# A helical minibinder against a DUF4325 domain

A phenylalanine in a surface loop is the most distinctive residue of the site examined here, on a DUF4325 domain-containing protein from Colwelliaceae. The binder is a helical protein of 68 residues. All structures and binding outcomes below come from prediction, not measurement.

Target sequence: MITYDLKDFSVTPFGRYKTDSPYSAEAFREILILKLNEAIEQEDVVTIILDNVYGLGSSFLEESFGGLVRKGYFTKDQLLSSSPRLLNFETEHDFYLEEIEEYINTART

Starting binder: SLLSEMKKQLILMLRALVEEYRDNGELLAIFEQLLEAVEDADDDDDDDEEDFYEDMMNLIRSILQAAQ

Backbone model:
Amino acid sequence: MITYDLKDFSVTPFGRYKTDSPYSAEAFREILILKLNEAIEQEDVVTIILDNVYGLGSSFLEESFGGLVRKGYFTKDQLLSSSPRLLNFETEHDFYLEEIEEYINTART
Amino acid sequence: SLLSEMKKQLILMLRALVEEYRDNGELLAIFEQLLEAVEDADDDDDDDEEDFYEDMMNLIRSILQAAQ
Repeated sequence: MITYDLKDFSVTPFGRYKTDSPYSAEAFREILILKLNEAIEQEDVVTIILDNVYGLGSSFLEESFGGLVRKGYFTKDQLLSSSPRLLNFETEHDFYLEEIEEYINTART
Repeated sequence: SLLSEMKKQLILMLRALVEEYRDNGELLAIFEQLLEAVEDADDDDDDDEEDFYEDMMNLIRSILQAAQ
């Protein structure tokens, strides 16, 4: 299992684009793509730890995870419908999971 | 404009927070980083810019809540 703690990217990730912040969703997505590709090559899965940062905005979550599909890096089935599931989260906040899965499932390509 | 007023209010708030937390190294560094991001923000009148300021407000609120 490949585990990535979002706090190691930033304790205050925010914004969509690198022009907003060096700790934006666009910047995080580059790391996320590398981890997902590593997991595919290793026949493994990725778990992102969400609860060690101060907060996560909807724009950051949509651009980070919805953007994986919307920008054409992965399909929603690759991310959420694989066995075992490729993209996973560790959080005590169910609404983060609900938002992320909605963003991935409704992403337009 | 609404975005110009949101930006001004955020800058004033962040400057006050930098002063209030000047003796807390972690929070000081965080608020200084956020202040710089708001000061450098593009003033375009579009939906992405409004989301930026709203997300910033929510992030500040979450930080303060964690600081108790």

That phenylalanine, target Phe14, initially meets the binder's second and third helices, as does target Tyr54. Each design is compared with the parent sequence, meaning the best one so far.

## The Phe14 surface and its rim

The first design combines F52Y, M56F and L59I in helix 3. All three original residues touch target Phe14, with Phe52 also reaching target Asp20 and Leu59 target Thr12. The replacements appear to impair predicted binding. No reliable complex emerges, so the fault cannot be localized.

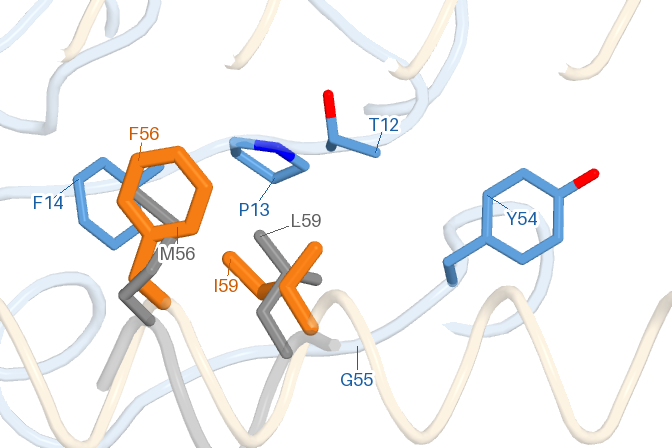
L59I and M56F near target Thr12, Phe14 and Tyr54, with old side chains gray, new ones orange and target residues blue. Each close-up shows one of several predicted models, with close polar atoms joined by dashes; a bond that most other predictions lack is treated as absent in the text.

L27I, F52H and L59N alter the same Phe52 and Leu59, along with Leu27, which grazes target Tyr54. Predicted binding goes down, and the binder's placement is uncertain. Putting polar groups against an aromatic ring may contribute.

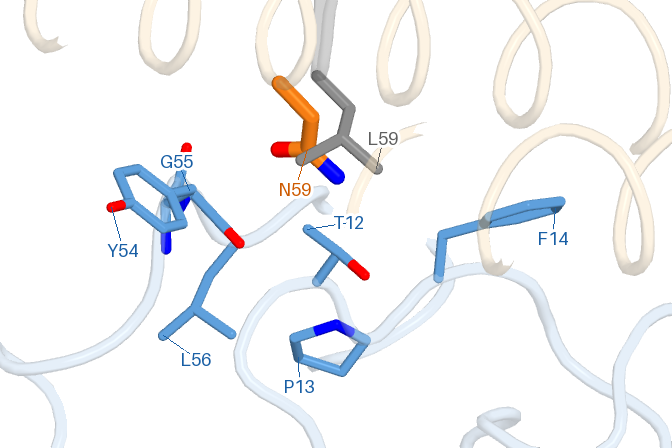
L59N beside target Thr12, Phe14 and Tyr54.

E26V, E49D and D51S replace three binder acids: Glu26 hydrogen-bonds to target Tyr54, Glu49 lies near the like-charged target Asp20, and Asp51 brushes target Ser59. Swapped into the parent sequence, they weaken modelled binding and leave no dependable pose. Valine cannot make the hydrogen bond, though its share of the loss is unknown.

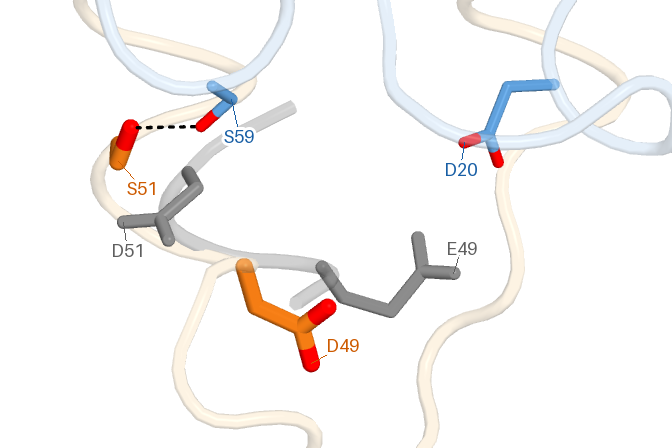
D51S and E49D with target Ser59 and Asp20.

L59E changes only the leucine lying against target Thr12 and Phe14. It appears to impair predicted binding, with no settled pose. Burying a carboxylate here is probably costly, and the starting binder remains the parent sequence.

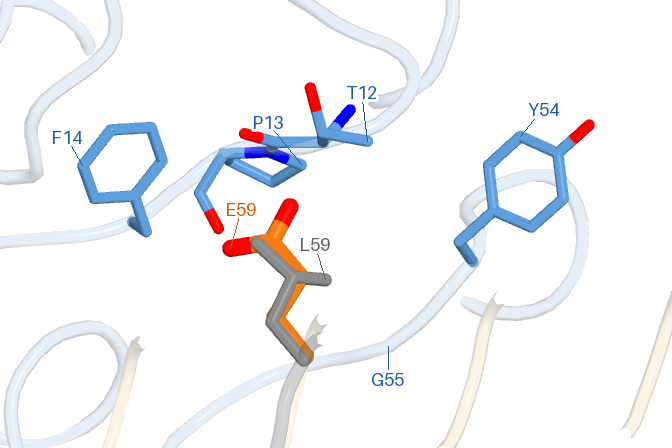
L59E, laid onto the earlier pose, near target Thr12 and Phe14.

## The loop from Phe14 to Pro22

A41Y replaces an alanine in a binder loop that has no consistent target contact. Predicted binding rises sharply, and this design becomes the parent sequence. Tyr41 rests against target Asp20, so the ring plausibly extends the interface across a gap that alanine cannot span.

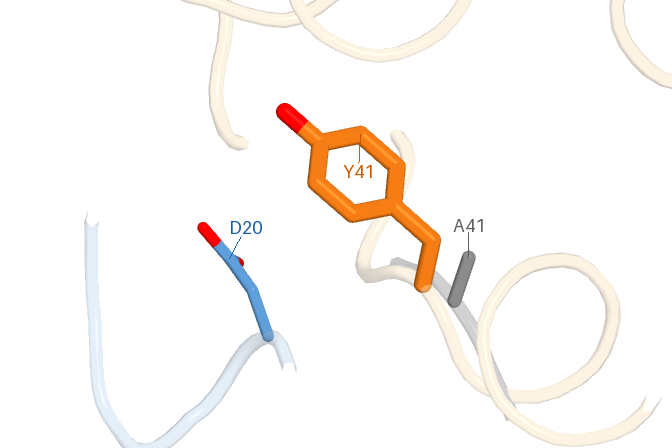
A41Y next to target Asp20.

M56D replaces the methionine that lies on target Phe14. In the parent sequence, this change severely impairs modelled binding and leaves the complex poorly defined. A short, charged side chain presumably cannot cover the ring as flexible, nonpolar methionine does.

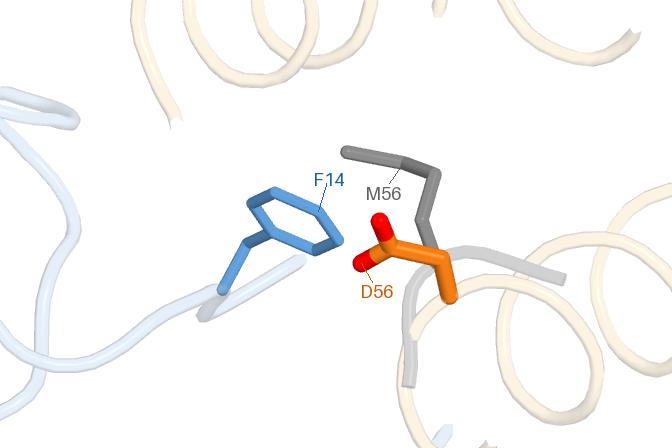
M56D beside target Phe14.

A37R alters another neighbor of target Phe14, an alanine in helix 2. It appears to impair predicted binding greatly. Arg37 meets target Ser21 and Pro22 instead, while binder Asp46 approaches target Asp20 and binder Asp55 touches target Phe14. The long, charged side chain may fit poorly and push acids into unfavorable surroundings.

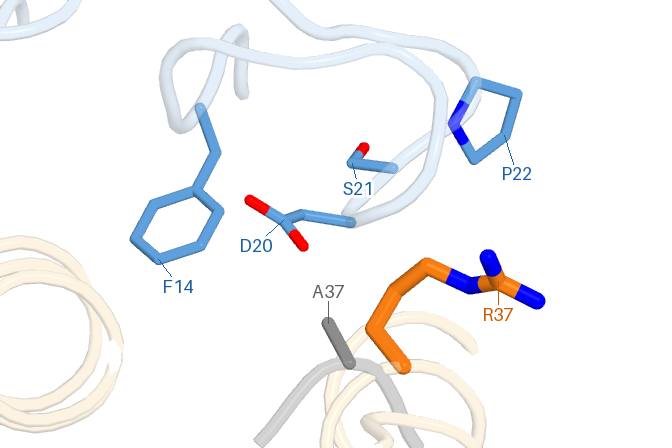
A37R among target Phe14, Asp20, Ser21 and Pro22.

## From Ser59 to Tyr54

D55E lengthens a binder aspartate that touches target Gly57 and hydrogen-bonds to target Ser59, including its backbone. Predicted binding goes up, and the replacement is carried forward. Glu55 keeps those bonds and now packs against the serine rather than the glycine. The extra methylene probably seats the carboxylate more comfortably.

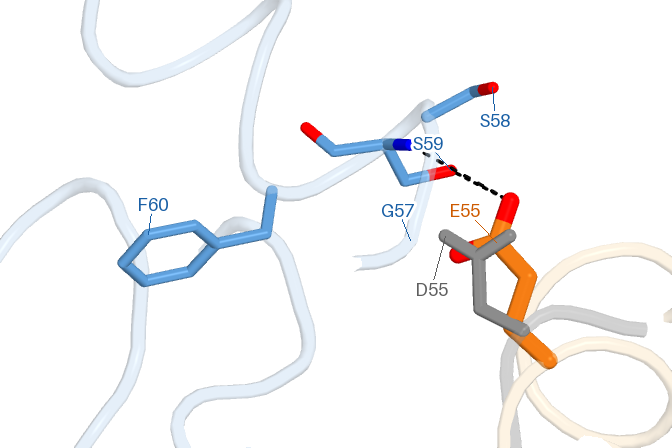
D55E with target Gly57, Ser58 and Ser59.

I63V shortens a binder isoleucine that contacts target Thr12 and Tyr54. Introduced into the parent sequence, it barely alters modelled binding and is not retained. Val63 touches only the tyrosine, suggesting that this position's threonine contact is dispensable.

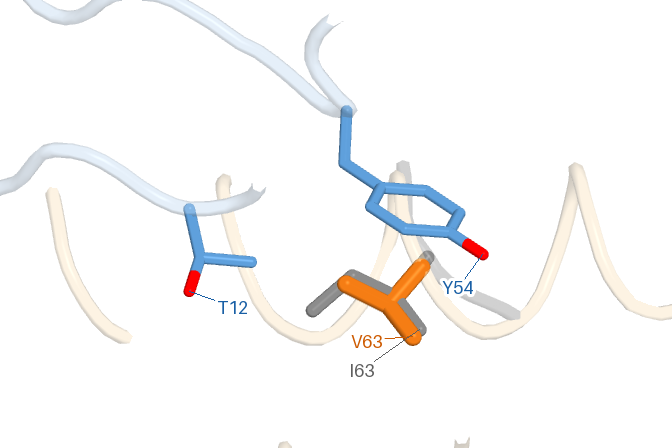
I63V near target Thr12 and Tyr54.

D51E, E55R and I63L change the same isoleucine and both binder acids beside target Ser59. Together they appear to impair predicted binding heavily, and no trustworthy pose results. Arginine cannot accept hydrogen bonds as a carboxylate does, making E55R a reasonable but unproven suspect.

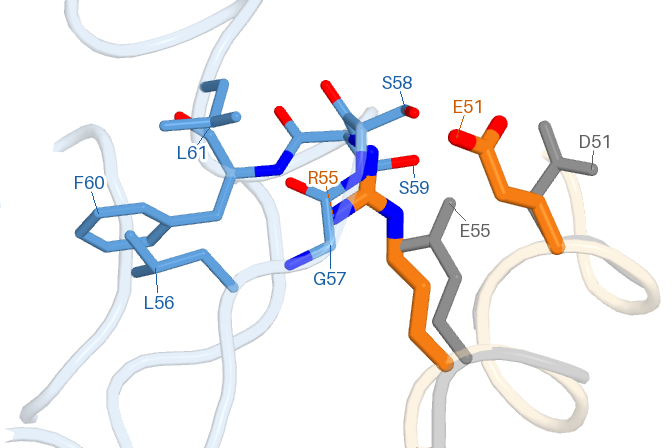
E55R and D51E, laid onto the earlier pose, near target Ser58 and Ser59.

M56I, S62R and A66Y replace binder Met56, on target Phe14, and binder Ser62 and Ala66, which respectively skim and pack against target Tyr54. Predicted binding falls steeply, without a clear docking arrangement. Either added bulk near the tyrosine or branching near the phenylalanine could be responsible.

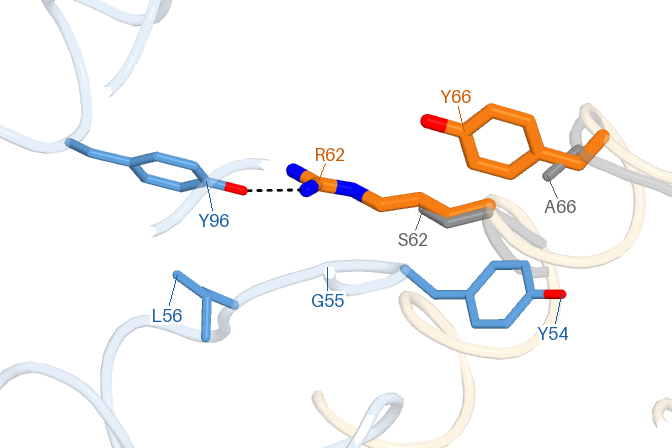
S62R and A66Y with target Tyr54, Gly55 and Tyr96.

V18I enlarges a helix 1 valine that makes no steady target contact. Swapped into the parent sequence, it leaves modelled binding essentially unchanged and is set aside. Ile18 likewise stays clear of the target.

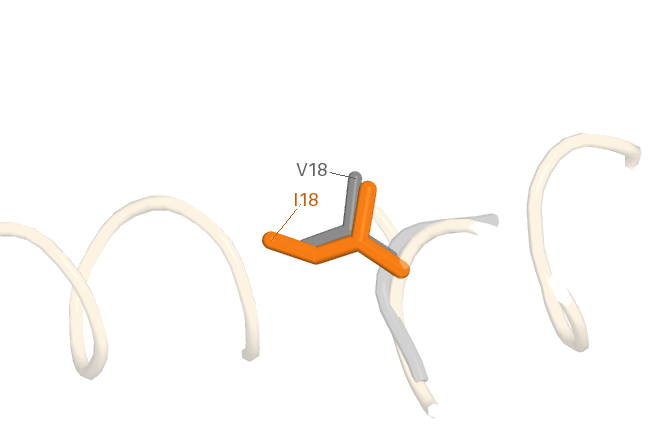
V18I, with no target residue close enough to be drawn.

L27K, L34E and E55Q affect binder residues that respectively graze target Tyr54, cover target Phe14 and hydrogen-bond to target Ser59. The combination appears to impair predicted binding severely, leaving the pose unresolved. Charging the leucine positions could disturb the binder's own packing, while glutamine removes the charge at position 55, and these effects cannot be separated.

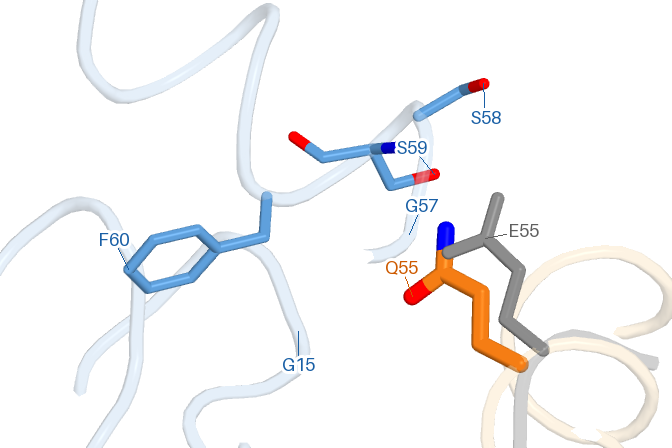
E55Q, laid onto the earlier pose, near target Gly57, Ser58 and Ser59.

L59F replaces the leucine that, in this parent sequence, touches target Thr12, Phe14 and Tyr54. Predicted binding drops sharply, and no convincing complex forms. Since phenylalanine is also hydrophobic, this position seems to require leucine's shape as well as its nonpolar character.

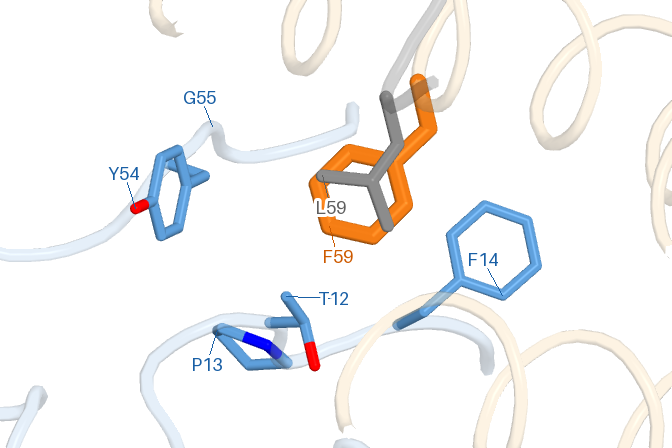
L59F among target Thr12, Phe14 and Tyr54.

## The Asp20 flank and neighboring positions

D51T, F52K and I63M replace binder Asp51, marginal to target Ser59, binder Phe52, on target Phe14 and Asp20, and binder Ile63, on target Thr12 and Tyr54. Placed in the parent sequence, they greatly weaken modelled binding and give no reliable pose. Losing the aromatic ring may outweigh any attraction between lysine and target Asp20.

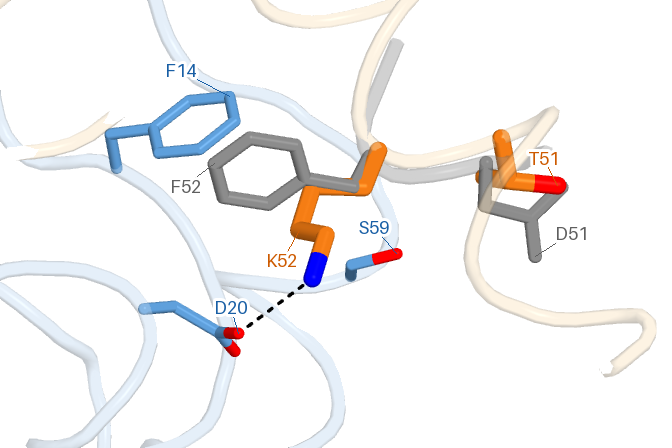
F52K and D51T with target Phe14, Asp20 and Ser59.

A37I, which replaces the alanine against target Phe14, is combined with D51T and I63V at the positions just described. The set appears to improve predicted binding and becomes the parent sequence. Ile37 contacts target Phe14 and Ser21, Thr51 remains marginal, and Val63 keeps target Tyr54. Binder Glu55 gains a bond to the backbone of target Ser58, although binder Leu59 loses target Tyr54 and binder Asp46 nears target Asp20. Compact, uncharged isoleucine may fill space that arginine fits badly, but no variant isolates its contribution.

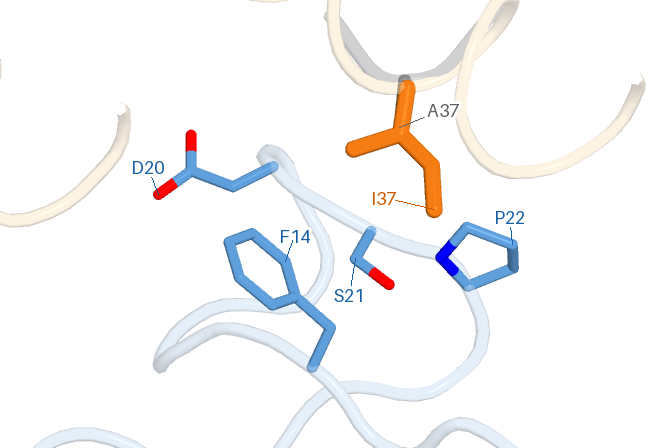
A37I among target Phe14, Asp20, Ser21 and Pro22.

Q33S, D43S and D46A come next. Binder Gln33 hydrogen-bonds to target Thr12 and lies on target Tyr23, Asp43 has no steady partner, and Asp46 sits near target Asp20. Predicted binding goes up, and all three replacements are kept. Ser33 only brushes the tyrosine, Ser43 and Ala46 make no lasting contacts, and Ile37 leaves target Phe14. Reduced charge repulsion could explain a gain despite the lost contacts, though no single replacement can be credited.

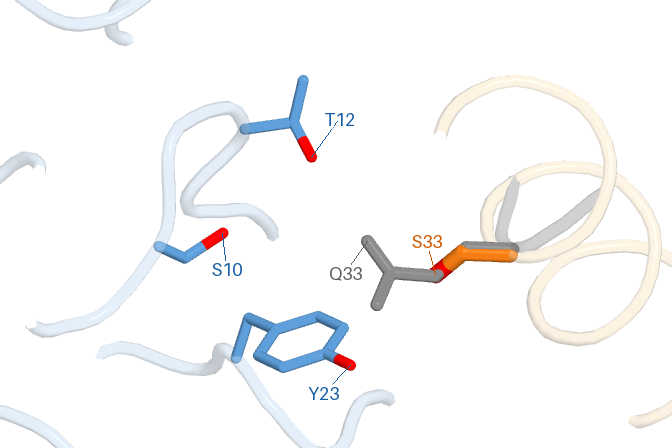
Q33S near target Ser10, Thr12 and Tyr23.

F52E replaces the binder ring that packs on target Phe14. Swapped into the parent sequence, it strongly impairs modelled binding. Glu52 finds no stable partner and the binder shifts, separating its Glu26 from target Tyr54, Ile37 from target Pro22 and Glu55 from target Phe14. The ring therefore seems to help position the whole interface.

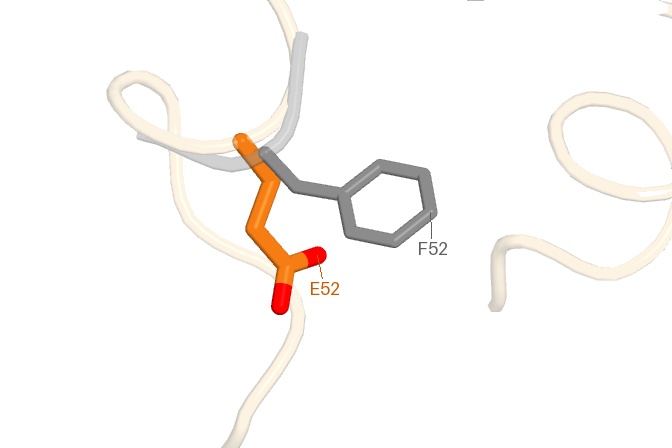
F52E, with the old binder laid onto the new pose and no target residue close enough to be drawn.

## What the target favors

The best design carries Q33S, A37I, A41Y, D43S, D46A, D51T, D55E and I63V. It has a confidently modelled interface and is predicted to bind far better than the starting binder.

Final sequence: SLLSEMKKQLILMLRALVEEYRDNGELLAIFESLLEIVEDYDSDDADDEETFYEEMMNLIRSVLQAAQ

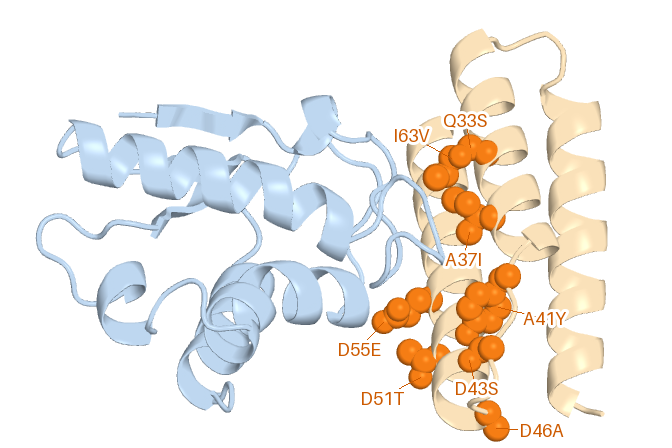
The final complex, with the target pale blue, the binder pale orange and side chains that differ from the start as orange spheres.

The predictions favor nonpolar cover for target Phe14, supplied by binder Phe52, Met56 and Leu59. Around this core, they favor tyrosine at binder position 41 against target Asp20, and glutamate at 55 bonding to target Ser58 and Ser59. Isoleucine at 37, against target Ser21 and Pro22, is supported only in combination. Target Tyr54 is met by a hydrogen bond from binder Glu26 and by modest nonpolar side chains at 30, 63 and 66, with valine or isoleucine serving at 63.

The predictions disfavor acids at binder positions 52, 56 and 59, an aromatic ring at 59 and arginine at 37. More tentatively, they favor keeping surplus negative charge away from target Asp20.